The target is a short chain dehydrogenase from Bacillales.

Target sequence: MDKSIHFEMVEIRPFMMGRDVVFLVTGGTAHIGASATAYVTNDQDVQVEVLALPGHREGPLAAELAETACRTLGRTVAVLAGIHLDQPSRQDIETVVAEAKRKMSQMLDQWNNGQK

Starting binder: SMTYTEVFFGVLGVQDAKKNKKSKKKAEKLIKALKKMIKAEEGDEFEVDNMEYMLEYLLDELAEFDQ

Predicted starting complex, target first:
Amino acid sequence: MDKSIHFEMVEIRPFMMGRDVVFLVTGGTAHIGASATAYVTNDQDVQVEVLALPGHREGPLAAELAETACRTLGRTVAVLAGIHLDQPSRQDIETVVAEAKRKMSQMLDQWNNGQK
Amino acid sequence: SMTYTEVFFGVLGVQDAKKNKKSKKKAEKLIKALKKMIKAEEGDEFEVDNMEYMLEYLLDELAEFDQ
Repeated sequence: MDKSIHFEMVEIRPFMMGRDVVFLVTGGTAHIGASATAYVTNDQDVQVEVLALPGHREGPLAAELAETACRTLGRTVAVLAGIHLDQPSRQDIETVVAEAKRKMSQMLDQWNNGQK
Repeated sequence: SMTYTEVFFGVLGVQDAKKNKKSKKKAEKLIKALKKMIKAEEGDEFEVDNMEYMLEYLLDELAEFDQ
């Protein structure tokens, strides 16, 4: 798979909601397929609640992104994921999922480096 | 030269920081960057609106430092 189909189509945009963060995760002909909210409990555990709409497979991705961001940022995170590819191969799906994870990791590295 | 993401995480950092001269200077630097980025319309309309939200937040925080 080359760059023209998927890498530049995956975007992650953060937005403030008070102290909490909302991430919009979009790709292709984007519309909401899943949402996930992660938060820190009193025991320093992270809990994740996921809603996946019928016929959509973004639930596991949304959950993973929300959990990772919540652990890193130390605050409540919501992810709204909408990645829709026209007739994708299995490899297309795997590439887009990997790219979304890579972009979140890259963004969170910016936070970690700024914490010095 | 700051990106939207860099400014965004900078503002989150101010939220977490102790209120002292160091974090006040960081807030002032972010305020200057936000004003410049908003005036230049750096980003789409939604990002610009969110930068305005962040600017108002920082201006309120800065007033609290001076108490």

All structures and binding effects described here were computed, not measured.

## Variant 1

Predicted engagement of the target by the L12D/N50L variant waned sharply. In the binder's first helix, L12 had rested against target V21, R75 and W111, while N50, in the third helix, lay against target F15. No reliable bound arrangement emerged. Placing a carboxylate in a largely nonpolar site was a plausible cause, though neither mutation was tested alone.

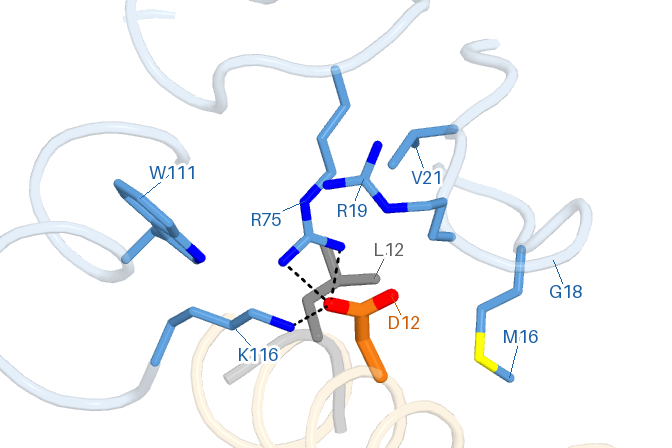
L12D near target V21, R75 and W111, with the old side chain gray, the new one orange and target residues blue. Each close-up shows one of several predicted models, with close polar atoms joined by dashes; the text follows the consensus of the predictions, so the two can differ.

## Variant 2

The F8I/F46W/N50W substitutions greatly reduced predicted affinity. Binder F8 had spanned target P14, F15, M16 and V21 along the strands, whereas the shorter, β-branched isoleucine reached only P14. Both tryptophans met target F15, and W46 also reached target R13, but binder D44 lost its salt bridge to that arginine. Added bulk apparently did not compensate for these losses.

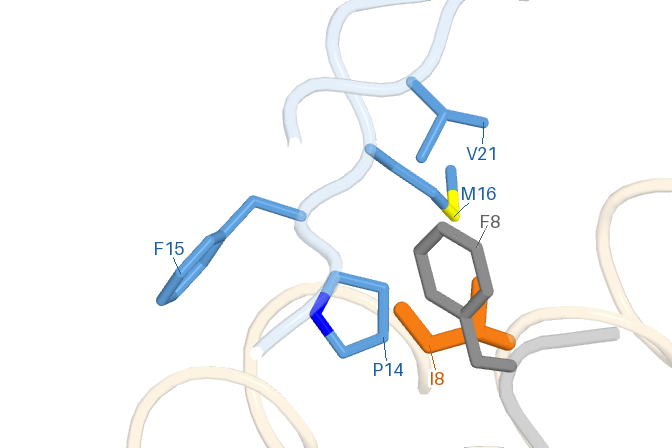
F8I with target P14, F15, M16 and V21.

## Variant 3

G13R/N50Y was predicted to bind more tightly than the baseline. Binder G13 had only grazed target W111 and Q115; arginine hydrogen-bonded to their backbones and lay along them and K116. Binder Y50 kept the contact with target F15 and added a hydrogen bond to the M16 backbone. Either longer side chain could have helped by reaching unused backbone groups. This variant became the baseline.

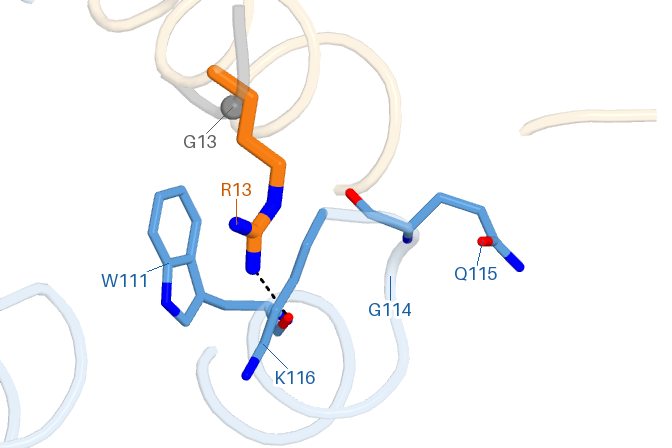
G13R with target W111, G114, Q115 and K116.

## Variant 4

Modelled engagement intensified with Y57Q. The tyrosine, in the binder's third helix, had leaned on target M16, which glutamine scarcely reached. Binder L12 and R13 also shed contacts, so the contact changes did not explain the gain. Y57Q was carried forward.

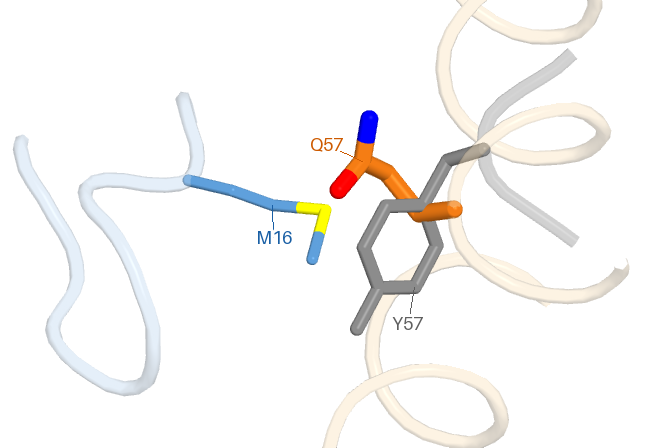
Y57Q beside target M16.

## Variant 5

The Q15M substitution reduced computed affinity severely. Like glutamine, methionine at this first-helix position lay against target R19 and preserved the backbone hydrogen bond to it. Elsewhere, binder F9 left target L108. A polar amide may suit this charged loop better, but the contacts hardly accounted for so large an effect.

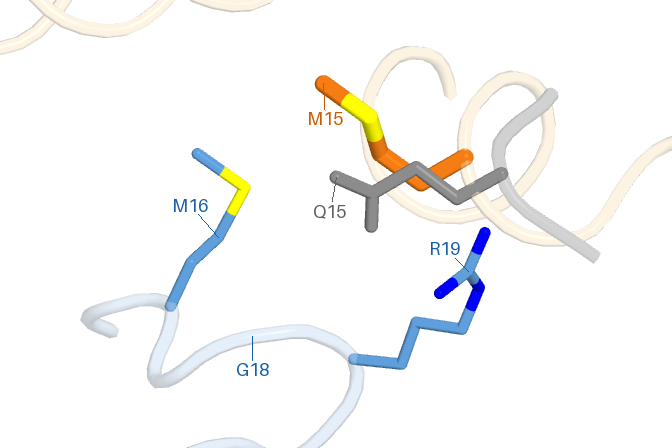
Q15M with target M16, G18 and R19.

## Variant 6

E47Y/Y53A was expected to be a much looser binder than the baseline. Tyrosine at binder position 47 settled against target R13, which glutamate had only brushed, but alanine abandoned the contact of binder Y53 with target M16. Binder T5 also left target M107. Uncovering the nonpolar M16 may have outweighed the new contact.

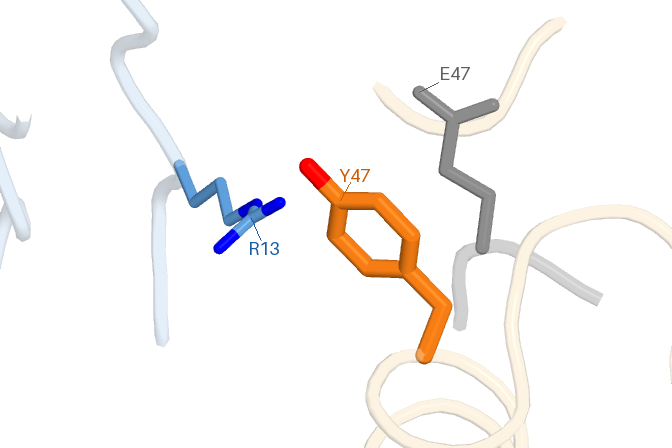
E47Y beside target R13.

## Variant 7

Predicted engagement fell steeply with F8V/F9W/R13T. Binder F9 had nestled among target L73, M107, L108, Q110 and W111, on the helical side of the site. Tryptophan kept most of these, added P14 and F23, and hydrogen-bonded to the M107 backbone. However, binder V8 reached only target P14, as isoleucine had, and binder T13 gave up target W111, making just a hydrogen bond to Q115. These losses could have masked any benefit from tryptophan.

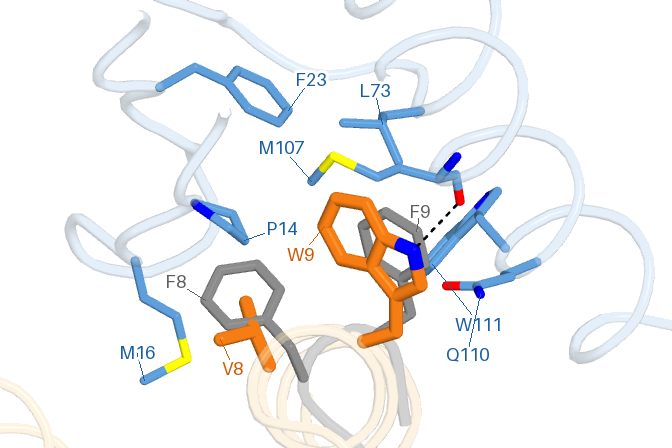
F9W and F8V with target P14, M16, F23, L73, M107, Q110 and W111.

## Variant 8

The T5K/Q15R substitutions greatly lowered modelled affinity. Binder T5 had touched target M107 and Q110, and lysine kept only M107. Binder R15 turned to target M16, losing the glutamine's contact and backbone hydrogen bond with target R19. Repulsion between the arginines was one possible contributor.

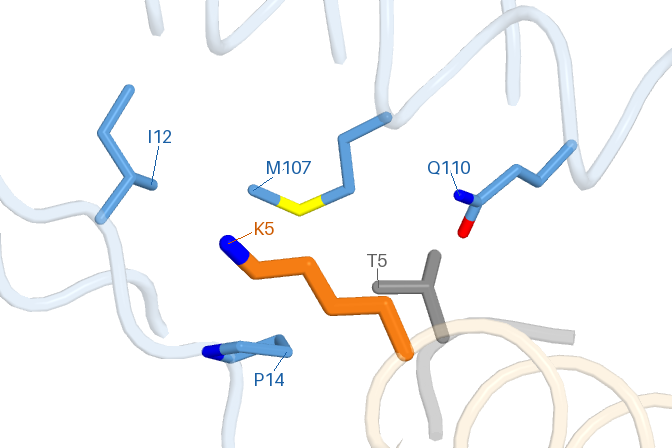
T5K with target I12, P14, M107 and Q110.

## Variant 9

Y4M/L12K was predicted to bind far more loosely than the baseline. Binder Y4 had covered target P14, and binder L12 had adjoined target W111; the variant could not be placed dependably on the target. Both charges tried at position 12 had thus accompanied this result, suggesting a need for a nonpolar residue, although each came with another mutation.

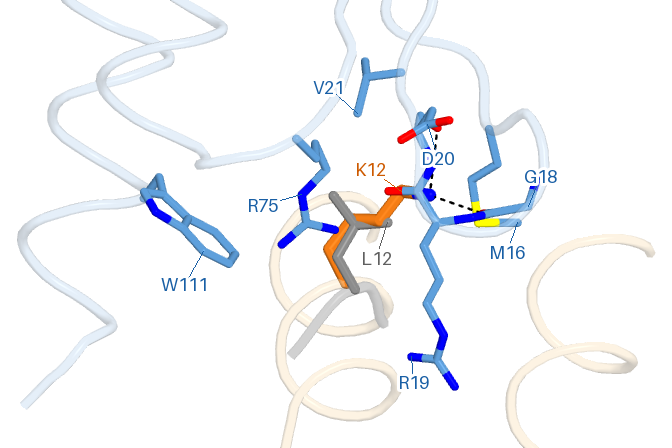
L12K with target V21, R75 and W111.

## Variant 10

Computed engagement by the F8M/R13A/E47D variant dropped markedly. Binder M8 retained all the phenylalanine's partners, and binder D47 formed a salt bridge with target R13. Alanine at binder position 13, however, lost the backbone hydrogen bond to target W111 and made only glancing contact with W111 and Q115. That truncation was the most evident liability, though it was not isolated.

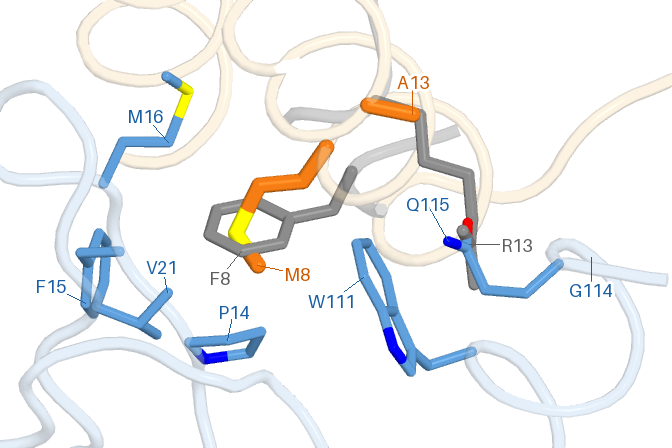
F8M and R13A with target P14, F15, M16, V21, W111 and Q115.

## Variant 11

The T5N/F8L/F46E substitutions cut predicted affinity heavily. Binder N5 shifted from target M107 and Q110 to P14, while binder L8 held target P14, F15 and M16 but not V21. Binder E46 made no lasting contact where phenylalanine had covered target R13 and F15. Nonpolar contact thinned on both sides of the site, which may have added up.

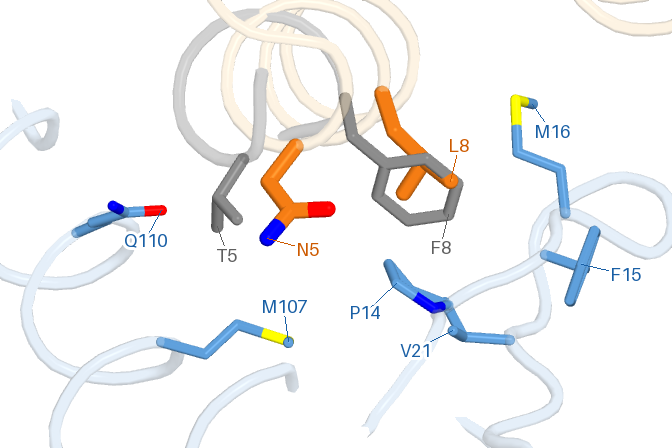
F8L and T5N with target P14, F15, M16, V21, M107 and Q110.

## Variant 12

F46E alone was expected to bind more loosely than the baseline. This time the binder's glutamate formed a salt bridge with target R13, but contact with target F15 was again lost. An exposed ion pair was probably a poor exchange for an aromatic ring lying across both residues.

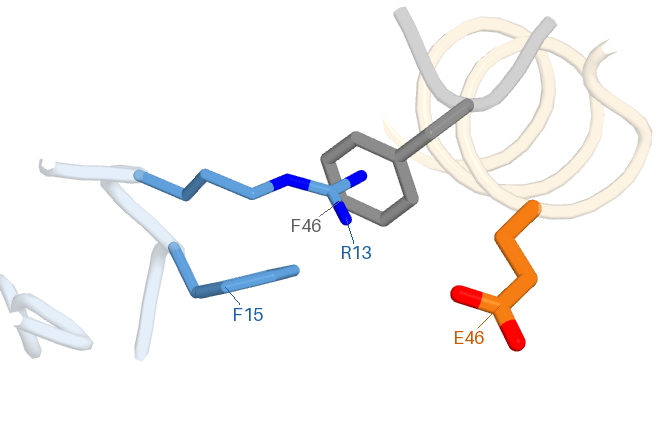
F46E with target R13 and F15.

## Variant 13

Modelled engagement waned greatly with F8L/Q15M/D44R. Binder L8 again fell short of target V21, and binder M15 lay against target M16 and R19. In a binder loop, D44R removed the salt bridge to target R13 and put a like charge in its place. Since Q15M had been very costly alone, the result said little about the other mutations.

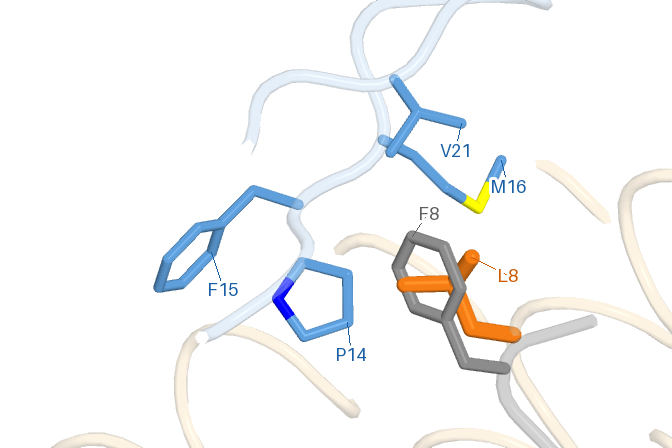
F8L with target P14, F15, M16 and V21.

## Variant 14

The D44S substitution reduced predicted affinity. The binder's aspartate had paired with target R13, despite lying near the like-charged target E11, and serine made no persistent contact. The salt bridge seemed to be worth more than that repulsion cost.

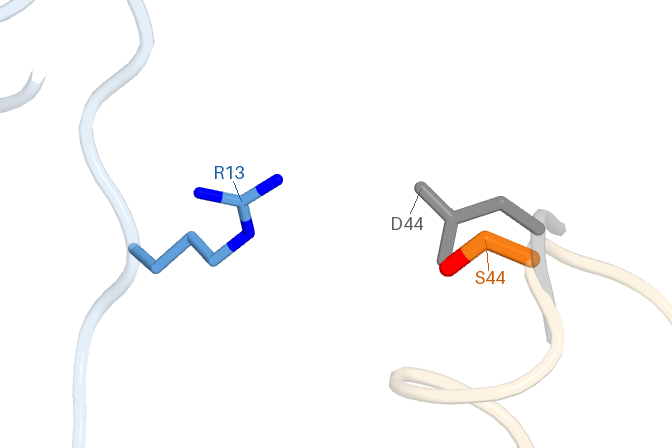
D44S near target R13.

## Variant 15

F8L/E41N/Y50I was computed to bind more tightly than the baseline. Binder L8 covered target P14, F15 and M16, so the phenylalanine's reach to V21 was evidently dispensable here; binder L12 now touched V21. Binder I50 kept target F15 but lost the hydrogen bond to the M16 backbone, and position 41, in the second helix, made no sustained contact before or after.

Binder Y4 gained contact with target R13 and a hydrogen bond to the P14 backbone. The smaller nonpolar side chains may have let the helices seat better, but no single mutation could be credited. All three entered the baseline.

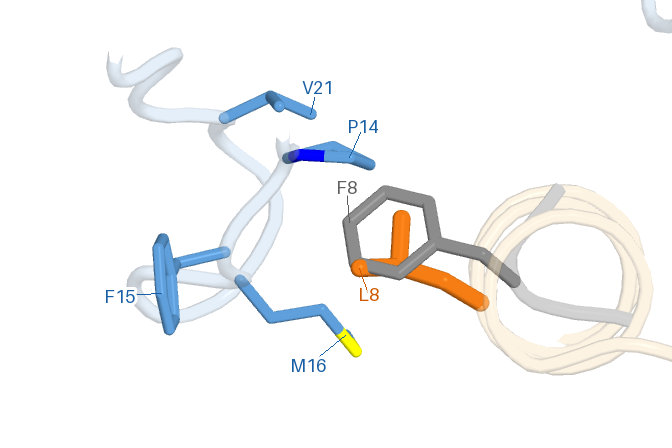
F8L with target P14, F15, M16 and V21.

## Variant 16

Predicted engagement weakened with E47T. In the new baseline, binder E47 formed a salt bridge with target R13. The short, neutral threonine lost it, and binder Y4 also parted from that arginine. As with D44S, removing an acidic partner of target R13 appeared costly.

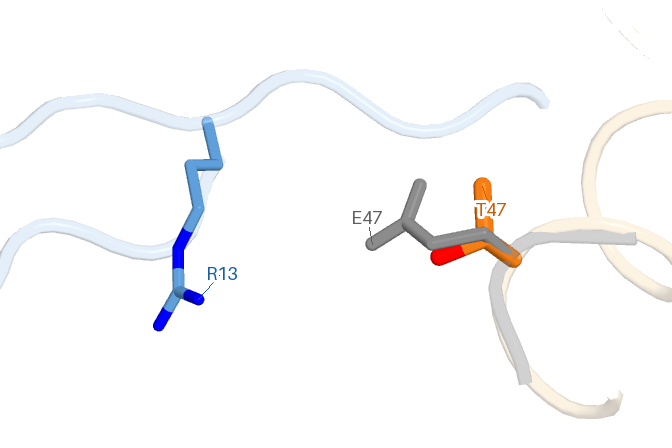
E47T near target R13.

## Variant 17

The Y4D substitution reduced modelled affinity drastically. Binder Y4 had lain over target R13 and P14 and hydrogen-bonded to the P14 backbone; aspartate offered only a salt bridge to R13. Echoing F46E, charge pairing seemed unable to replace a broad aromatic contact.

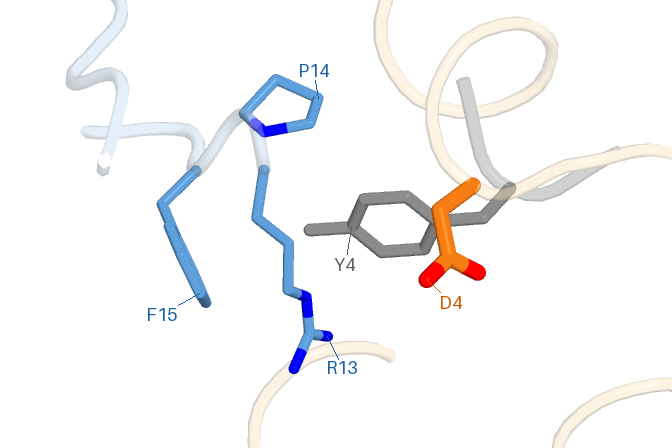
Y4D with target R13, P14 and F15.

## Variant 18

E6R was predicted to bind on par with the baseline. Glutamate and arginine alike only skimmed target Q110 from the binder's first helix, so this peripheral position seemed indifferent to the charge reversal. The baseline was kept.

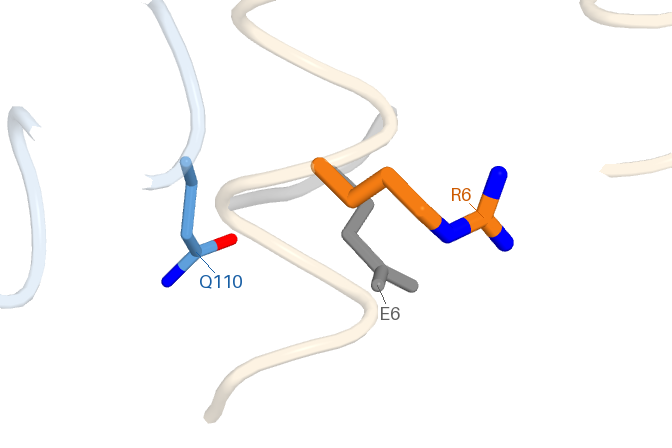
E6R beside target Q110.

## What the predictions favored

The best design was variant 15, carrying F8L/G13R/E41N/N50I/Y57Q relative to the start, and its predicted binding was far stronger.

Final binder: SMTYTEVLFGVLRVQDAKKNKKSKKKAEKLIKALKKMIKANEGDEFEVDIMEYMLEQLLDELAEFDQ

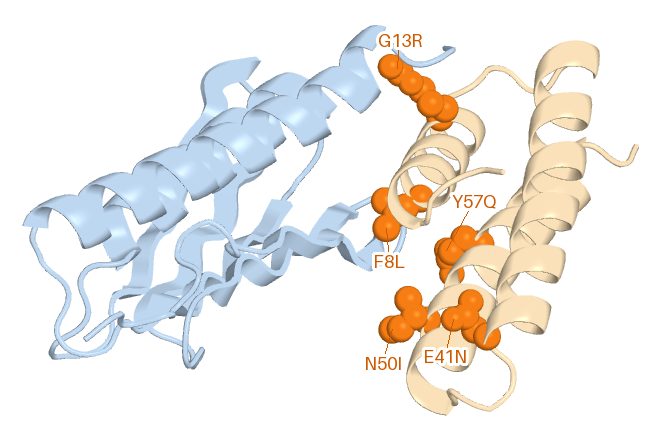
The final complex, with the target pale blue, the binder pale orange and side chains that differ from the start as orange spheres.

The predictions favored a nonpolar core on the binder's first helix: an aromatic residue at position 4 over target P14, leucine at 8 across P14, F15 and M16, phenylalanine at 9 against L73, M107 and W111, and leucine at 12 between V21 and W111. From the binder's third helix, I50 covered target F15, and Y53 and M54 covered target M16.

Around this core, they favored arginine at binder position 13, reaching the target backbone at W111 and Q115, and glutamine at 15, beside target G18 and R19. Glutamine was preferred to tyrosine at 57. Acidic binder residues matched the target's arginines: E47 (earlier D44) with R13, D16 with R75, and E61 with R19.

The predictions disfavored trading the aromatics at binder positions 4 and 46 for acids, placing methionine at 15, and removing the acidic partners of target R13. On evidence from combined mutations only, they also argued against charge at binder position 12, β-branched residues at 8, and shortening the side chains at 13 and 53.